Biochemist: The target is a DUF1902 domain-containing protein from Rhizobium.

Target sequence: MKHASIVVRADWDEEAGVWVASSNDIDGLAIEAHTFEALKAKVAAAITDLFELNGFSSSLPEIPIHIMAGQIVRIPNPTC

Starting minibinder: RRSYRERAEEEIKPYLRAFAERIRRVSKKEEKERLIRAFKRLYDHYASSSPIDISLDELLAIIRQ

This is the structural model for those sequences.
């Protein structure tokens, strides 16, 4: 219970046309995917392997991961 | 501004190299073999998401030094 939820940010990279996942809570997480659904699956698999490699220890039967998606939407300025 | 591929080169490649060096130093055979298997899966996650300018064979060579 000392650890808050693990947070993953998913940002849309408009130039590359992909979602990009990163986290301040998980060293080495750098995943991209064309859709948010594919990103979620890849992130889960990568985190599992990263936890194994780093010796992550938890008594919880499941580890909750909070995935937050962000995207910039631009609209024409109606006053121009 | 840096693209995802530029960030992977600057951040992920040295991270993978450092991980390989950590695994190289593991002396217990069973533990080392387990870590190598997990490391190969991790590499595949990164390589399938974005090209990395270091091959799995190069990283395994570091482990086997």
């Amino acid at each position: 219970m000392k650890h808050a939820s693990i947070v993953v940010r998913a940002d849309w990279d408009e130039e590359a046309g992909v979602w990009v996942a990163s986290s301040n809570d998980i060293d080495g997480l750098a995943i991209e995917a064309h859709t948010f659904e594919a990103l979620k699956a890849k992130v889960a698999a990568a985190i599992t392997d990263l936890f194994e490699l780093n010796g992550f220890s938890s008594s919880l039967p499941e580890i909750p991961i909070h995935i937050m998606a962000g995207q910039i939407v631009r609209i024409p300025n109606p006053t121009c | 501004r840096r693209s995802y591929r530029e960030r992977a080169e600057e951040e992920i490649k040295p991270y993978l190299r450092a991980f390989a060096e950590r695994i190289r130093r593991v002396s217990k055979k069973e533990e080392k073999e387990r870590l190598i298997r997990a490391f190969k899966r991790l590499y595949d996650h990164y390589a399938s998401s974005s090209p990395i300018d270091i091959s799995l064979d190069e990283l395994l060579a570091i482990i086997r030094q």

Structural biologist: Every structure and change in binding here is predicted, not measured.

Biochemist: I'm tempted to drop the binder edit H45→Q. Would that mean missing a better binder?

Structural biologist: No, predicted binding declines. H45, on helix 2, lies against target A45, A46 and D49 and hydrogen-bonds to D49. The variant cannot be placed reliably, so I can only infer that disturbing those contacts costs it. The starting design remains the current lead.

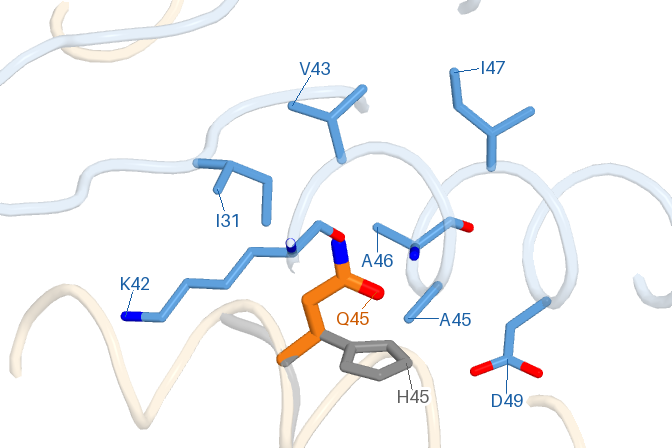
H45→Q overlaid on the earlier pose near target A45, A46 and D49, with the old side chain gray, the new one orange and target residues blue. Only one of the repeated predictions is pictured each time, with dashes for its possible hydrogen bonds; only those that persist from model to model count as bonds in the text.

Biochemist: Do Y4→P and I12→A push affinity up or down?

Structural biologist: Neither, the prediction suggests, so the lead stays. On helix 1, proline keeps the tyrosine's contact with target V20 and adds D11 and D13, while alanine hardly reaches target A30, where I12 rests. A gain and a loss may cancel.

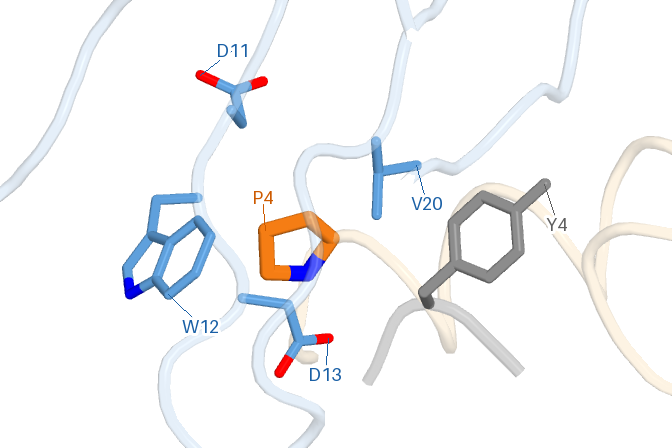
Y4→P near target D11, D13 and V20, with the old binder overlaid on the new pose.

Biochemist: Does R34→L with S48→W improve binding, or is it a liability?

Structural biologist: It's a large predicted liability. On helix 2, R34 forms a salt bridge with target E52, and S48 grazes target K42. No dependable pose emerges. Leucine cannot keep the bridge and tryptophan may crowd the interface, but either edit could be responsible.

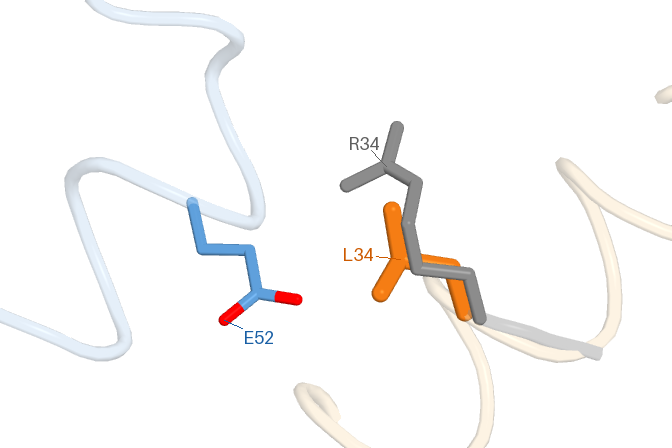
R34→L overlaid on the earlier pose beside target E52.

Biochemist: Characterise the effect of L42→P on binding.

Structural biologist: Very unfavourable, as modelled. Binder L42 nestles against target L50 and L53, and the variant has no convincing placement. Proline offers less hydrophobic surface and lacks a backbone amide hydrogen, so it probably disrupts helix 2 as well as the packing.

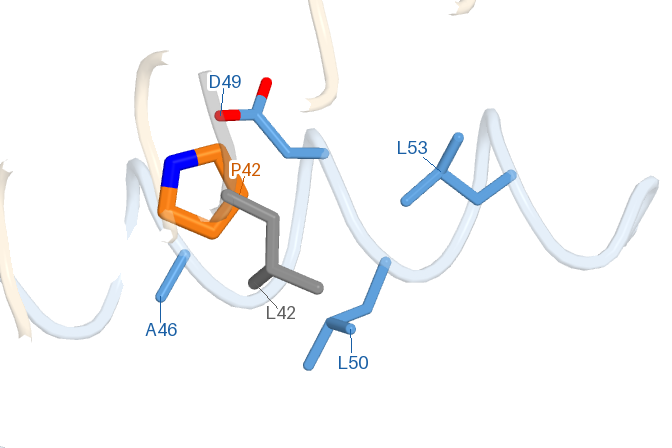
L42→P among target A46, D49, L50 and L53.

Biochemist: Does the design with R7→E and S48→T retain less affinity than the current lead?

Structural biologist: Yes, it's expected to retain less. Binder R7, on helix 1, has no consistent partner, S48 only brushes target K42, and the new pose is uncertain. The contacts don't explain this decline.

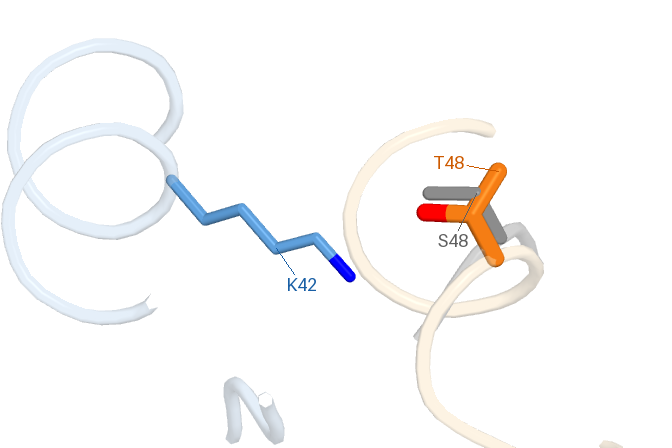
S48→T beside target K42.

Biochemist: Would I miss a better binder by dropping Y4→L?

Structural biologist: No, predicted binding is about the same, and the lead stays. Tyrosine's contact with target V20 gives way to packing against target D13 and a hydrogen bond to it from the binder backbone. The ring seems dispensable.

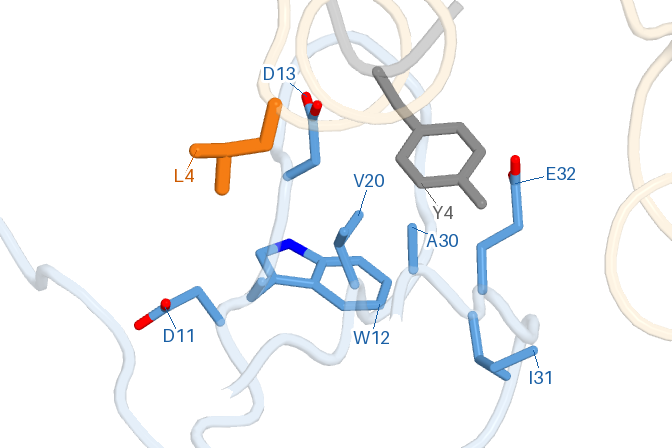
Y4→L near target D11, D13 and V20.

Biochemist: I'd welcome your opinion on whether Y46→L moves affinity up or down.

Structural biologist: Down, by prediction. Y46, on helix 2, covers target A30 and I31 and hydrogen-bonds to the backbone of target G28. The variant's placement is unclear, but leucine has neither the reach nor the hydroxyl, which may explain the loss.

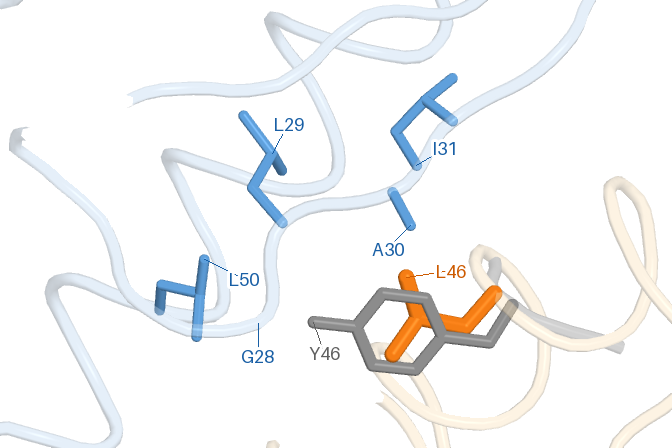
Y46→L near target G28, A30 and I31.

Biochemist: Is Y4→S with L42→K an improvement or a liability?

Structural biologist: A severe liability in the model, with no trustworthy pose. Binder Y4 normally meets target V20, and L42 meets target L50 and L53. I suspect the charge placed against those leucines, though this design doesn't separate the edits.

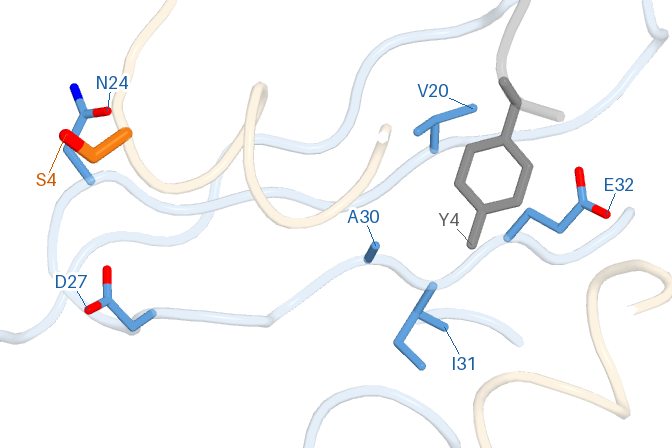
Y4→S overlaid on the earlier pose near target V20, A30 and E32.

Biochemist: How would you characterise Y4→R with I23→K?

Structural biologist: Unfavourable: computed binding suffers. On helix 1, Y4 contacts target V20, while I23 just reaches target L53. The new contacts are unresolved. Both edits put charge near hydrophobic residues, and either might hurt.

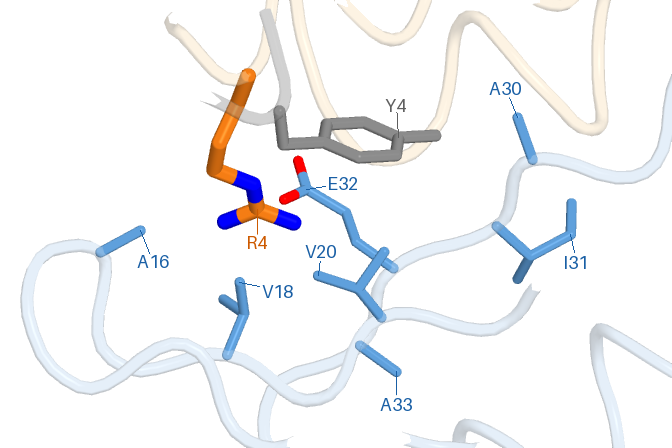
Y4→R overlaid on the earlier pose near target V18, V20 and E32.

Biochemist: Does F19→Y retain less affinity than the current lead?

Structural biologist: Yes, predicted affinity falls. F19, on helix 1, leans on target L53 and N54. The variant has no reliable pose, but its added hydroxyl may be hard to accommodate against this partly hydrophobic surface.

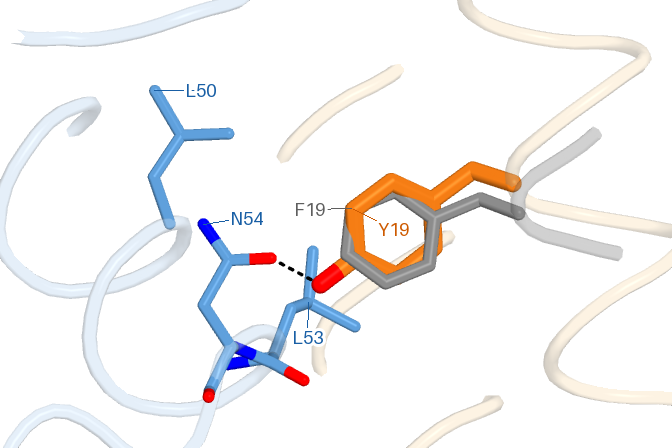
F19→Y beside target L50, L53 and N54.

Biochemist: I'm tempted to drop F39→L. Would I miss a better binder?

Structural biologist: Yes, keep it; it's predicted to bind better. F39, on helix 2, only skims target L53, whereas leucine settles against it, perhaps because it fits more easily than the ring. Binder H45 stops packing against target D49. This design becomes the current lead.

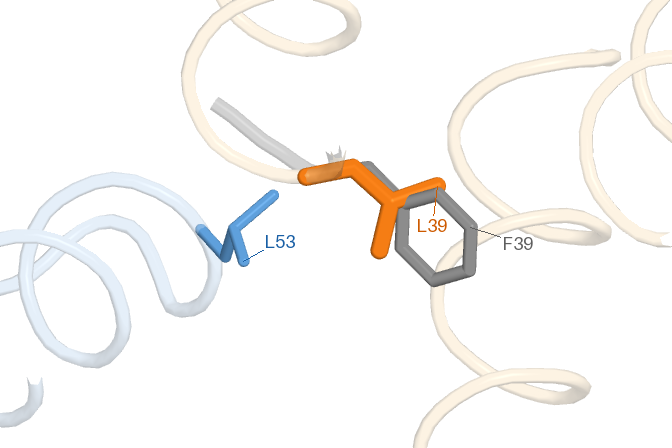
F39→L beside target L53.

Biochemist: On that lead, do R1→Y and Y46→M push affinity up or down?

Structural biologist: Far down, as computed. R1, in the binder's opening loop, contacts target E15, and Y46 engages target G28, A30 and I31. The variant cannot be positioned with confidence. Methionine, like leucine, lacks tyrosine's ring and hydroxyl, though losing R1 may contribute too.

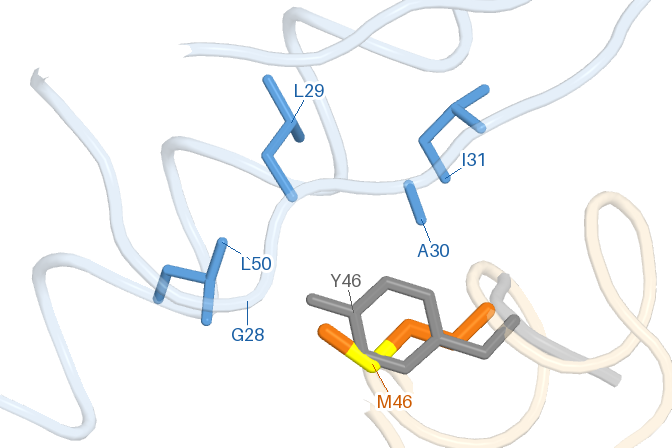
Y46→M overlaid on the earlier pose near target G28, A30 and I31.

Biochemist: Does L35→Y improve binding, or is it a liability?

Structural biologist: It's a major predicted liability. L35, on helix 2, sits against target L53. No credible pose emerges with tyrosine, whose larger, polar-tipped ring may not fit there.

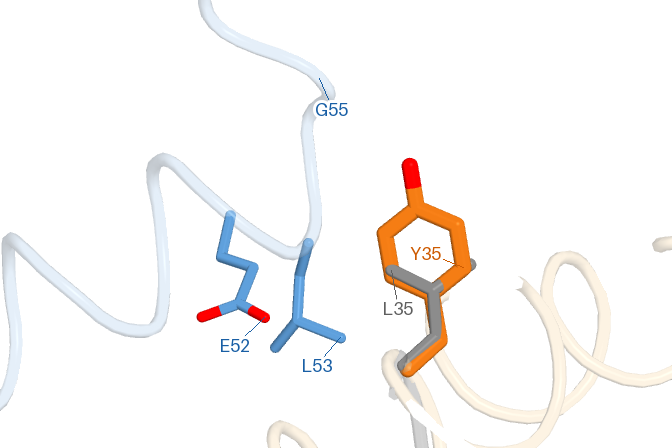
L35→Y overlaid on the earlier pose near target E52, L53 and G55.

Biochemist: Characterise the effect of F19→L with R34→I.

Structural biologist: Modelled binding suffers badly. In the lead, binder F19 spans target L50, L53 and N54, while R34 touches target E52 and forms a salt bridge with it. The new arrangement is uncertain; reduced hydrophobic coverage, the missing charge or both could be responsible.

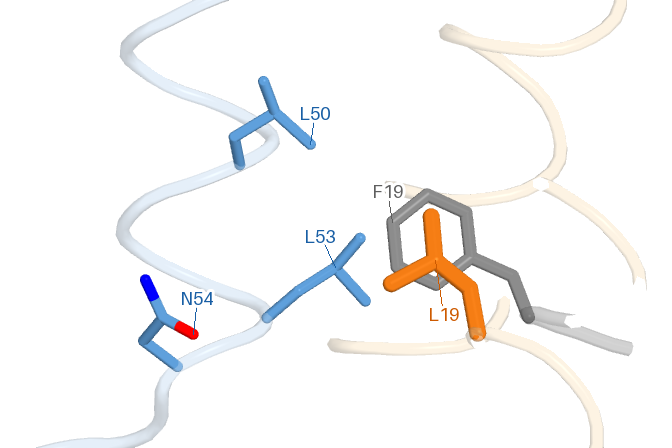
F19→L beside target L50, L53 and N54.

Biochemist: Does L35→K with R41→Q retain less affinity than the current lead?

Structural biologist: Yes, far less is predicted, with no settled pose. Binder L35 contacts target L53, and R41, also on helix 2, forms salt bridges with target D49 and E52. Lysine may suit that leucine poorly, and neutral glutamine cannot replace the ion pairs. I can't apportion the loss.

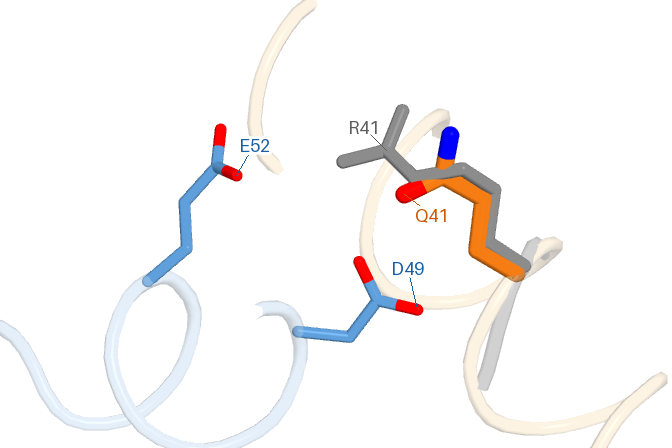
R41→Q overlaid on the earlier pose beside target D49 and E52.

Biochemist: Would dropping E9→Q mean missing a better binder?

Structural biologist: Yes, keep it; predicted binding improves. E9, on helix 1, has no stable target contact, and glutamine only grazes target E32, so relief of charge repulsion is a plausible reason. Binder Y46 gains a hydrogen bond to the backbone of target A30, while binder R34 and L35 lose packing against target E52 and L53, respectively. The current lead now carries F39→L and E9→Q.

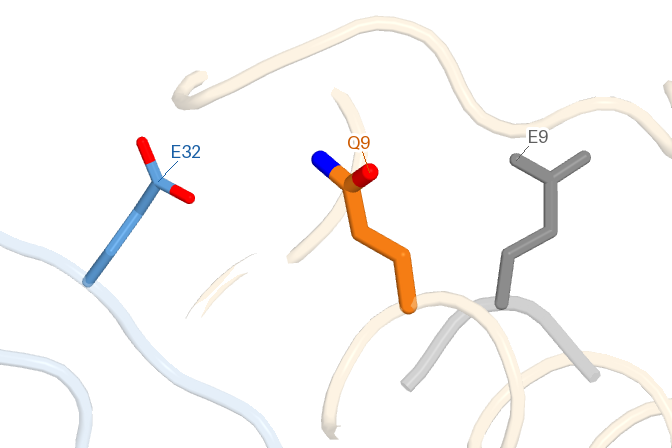
E9→Q beside target E32.

Biochemist: I'd welcome your opinion on S3→G with H45→Q: affinity up or down?

Structural biologist: Up by a large predicted margin, making this the current lead. S3, in the opening loop, hydrogen-bonds to target D13, which glycine scarcely contacts. H45 rests on target A45 and A46; glutamine instead meets target I31 and hydrogen-bonds to the backbone of target K42. Binder R34 regains packing against target E52, and binder A38 trades target E52 for D49. Binder F19 loses target N54, and R41 loses its bridge to target E52.

H45→Q alone lowers predicted binding in the starting design, so context matters. Histidine no longer bonds to target D49 in the preceding lead, perhaps making it cheaper to replace, but neither edit can take sole credit.

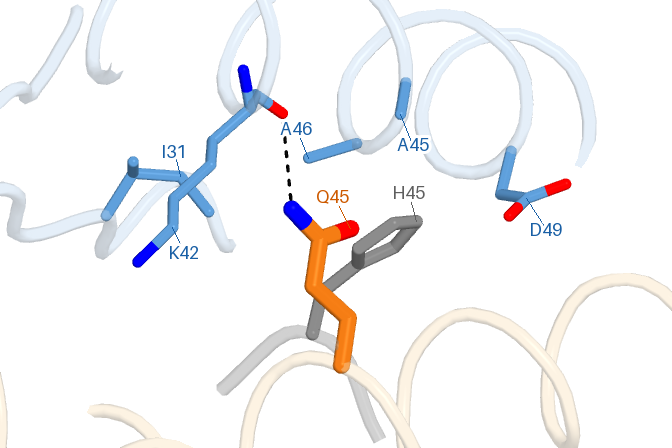
H45→Q among target I31, K42, A45, A46 and D49.

Biochemist: Which design is best overall?

Structural biologist: The one carrying S3→G, E9→Q, F39→L and H45→Q. It has a confidently modelled interface and is predicted to bind far better than the start.

Its sequence: RRGYRERAQEEIKPYLRAFAERIRRVSKKEEKERLIRALKRLYDQYASSSPIDISLDELLAIIRQ

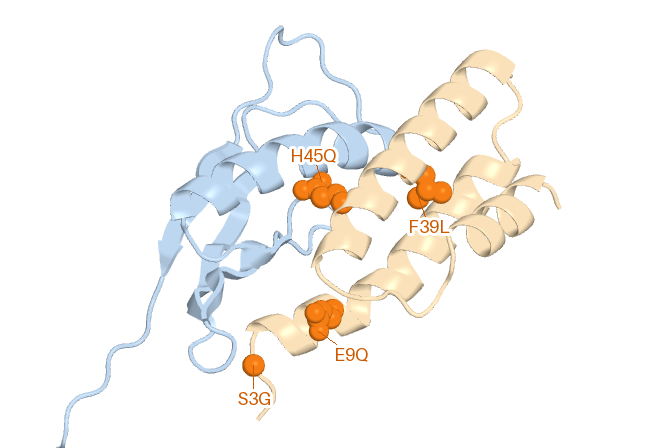
The final complex, with the target pale blue, the binder pale orange and side chains that differ from the start as orange spheres.

Biochemist: What does this target want from a binder?

Structural biologist: The predictions favor closely fitted hydrophobic side chains around target L50 and L53: phenylalanine at binder position 19 and leucines at 39 and 42, with another leucine nearby at 35. Binder R34 and R41 pair with target E52 and D49, though neither is edited alone.

Along target G28 to E32, they favor binder Y46, which combines packing with hydrogen bonds to the target backbone, and neutral glutamine over glutamate at position 9. Binder Q45 is favored in the company of G3, Q9 and L39, while position 4 tolerates some variety.

They argue against tyrosine at binder positions 19 or 35, proline at 42 and leucine at 46. Less certainly, because the evidence comes from paired edits, avoid adding charge at the hydrophobic patch or removing the arginines beside it.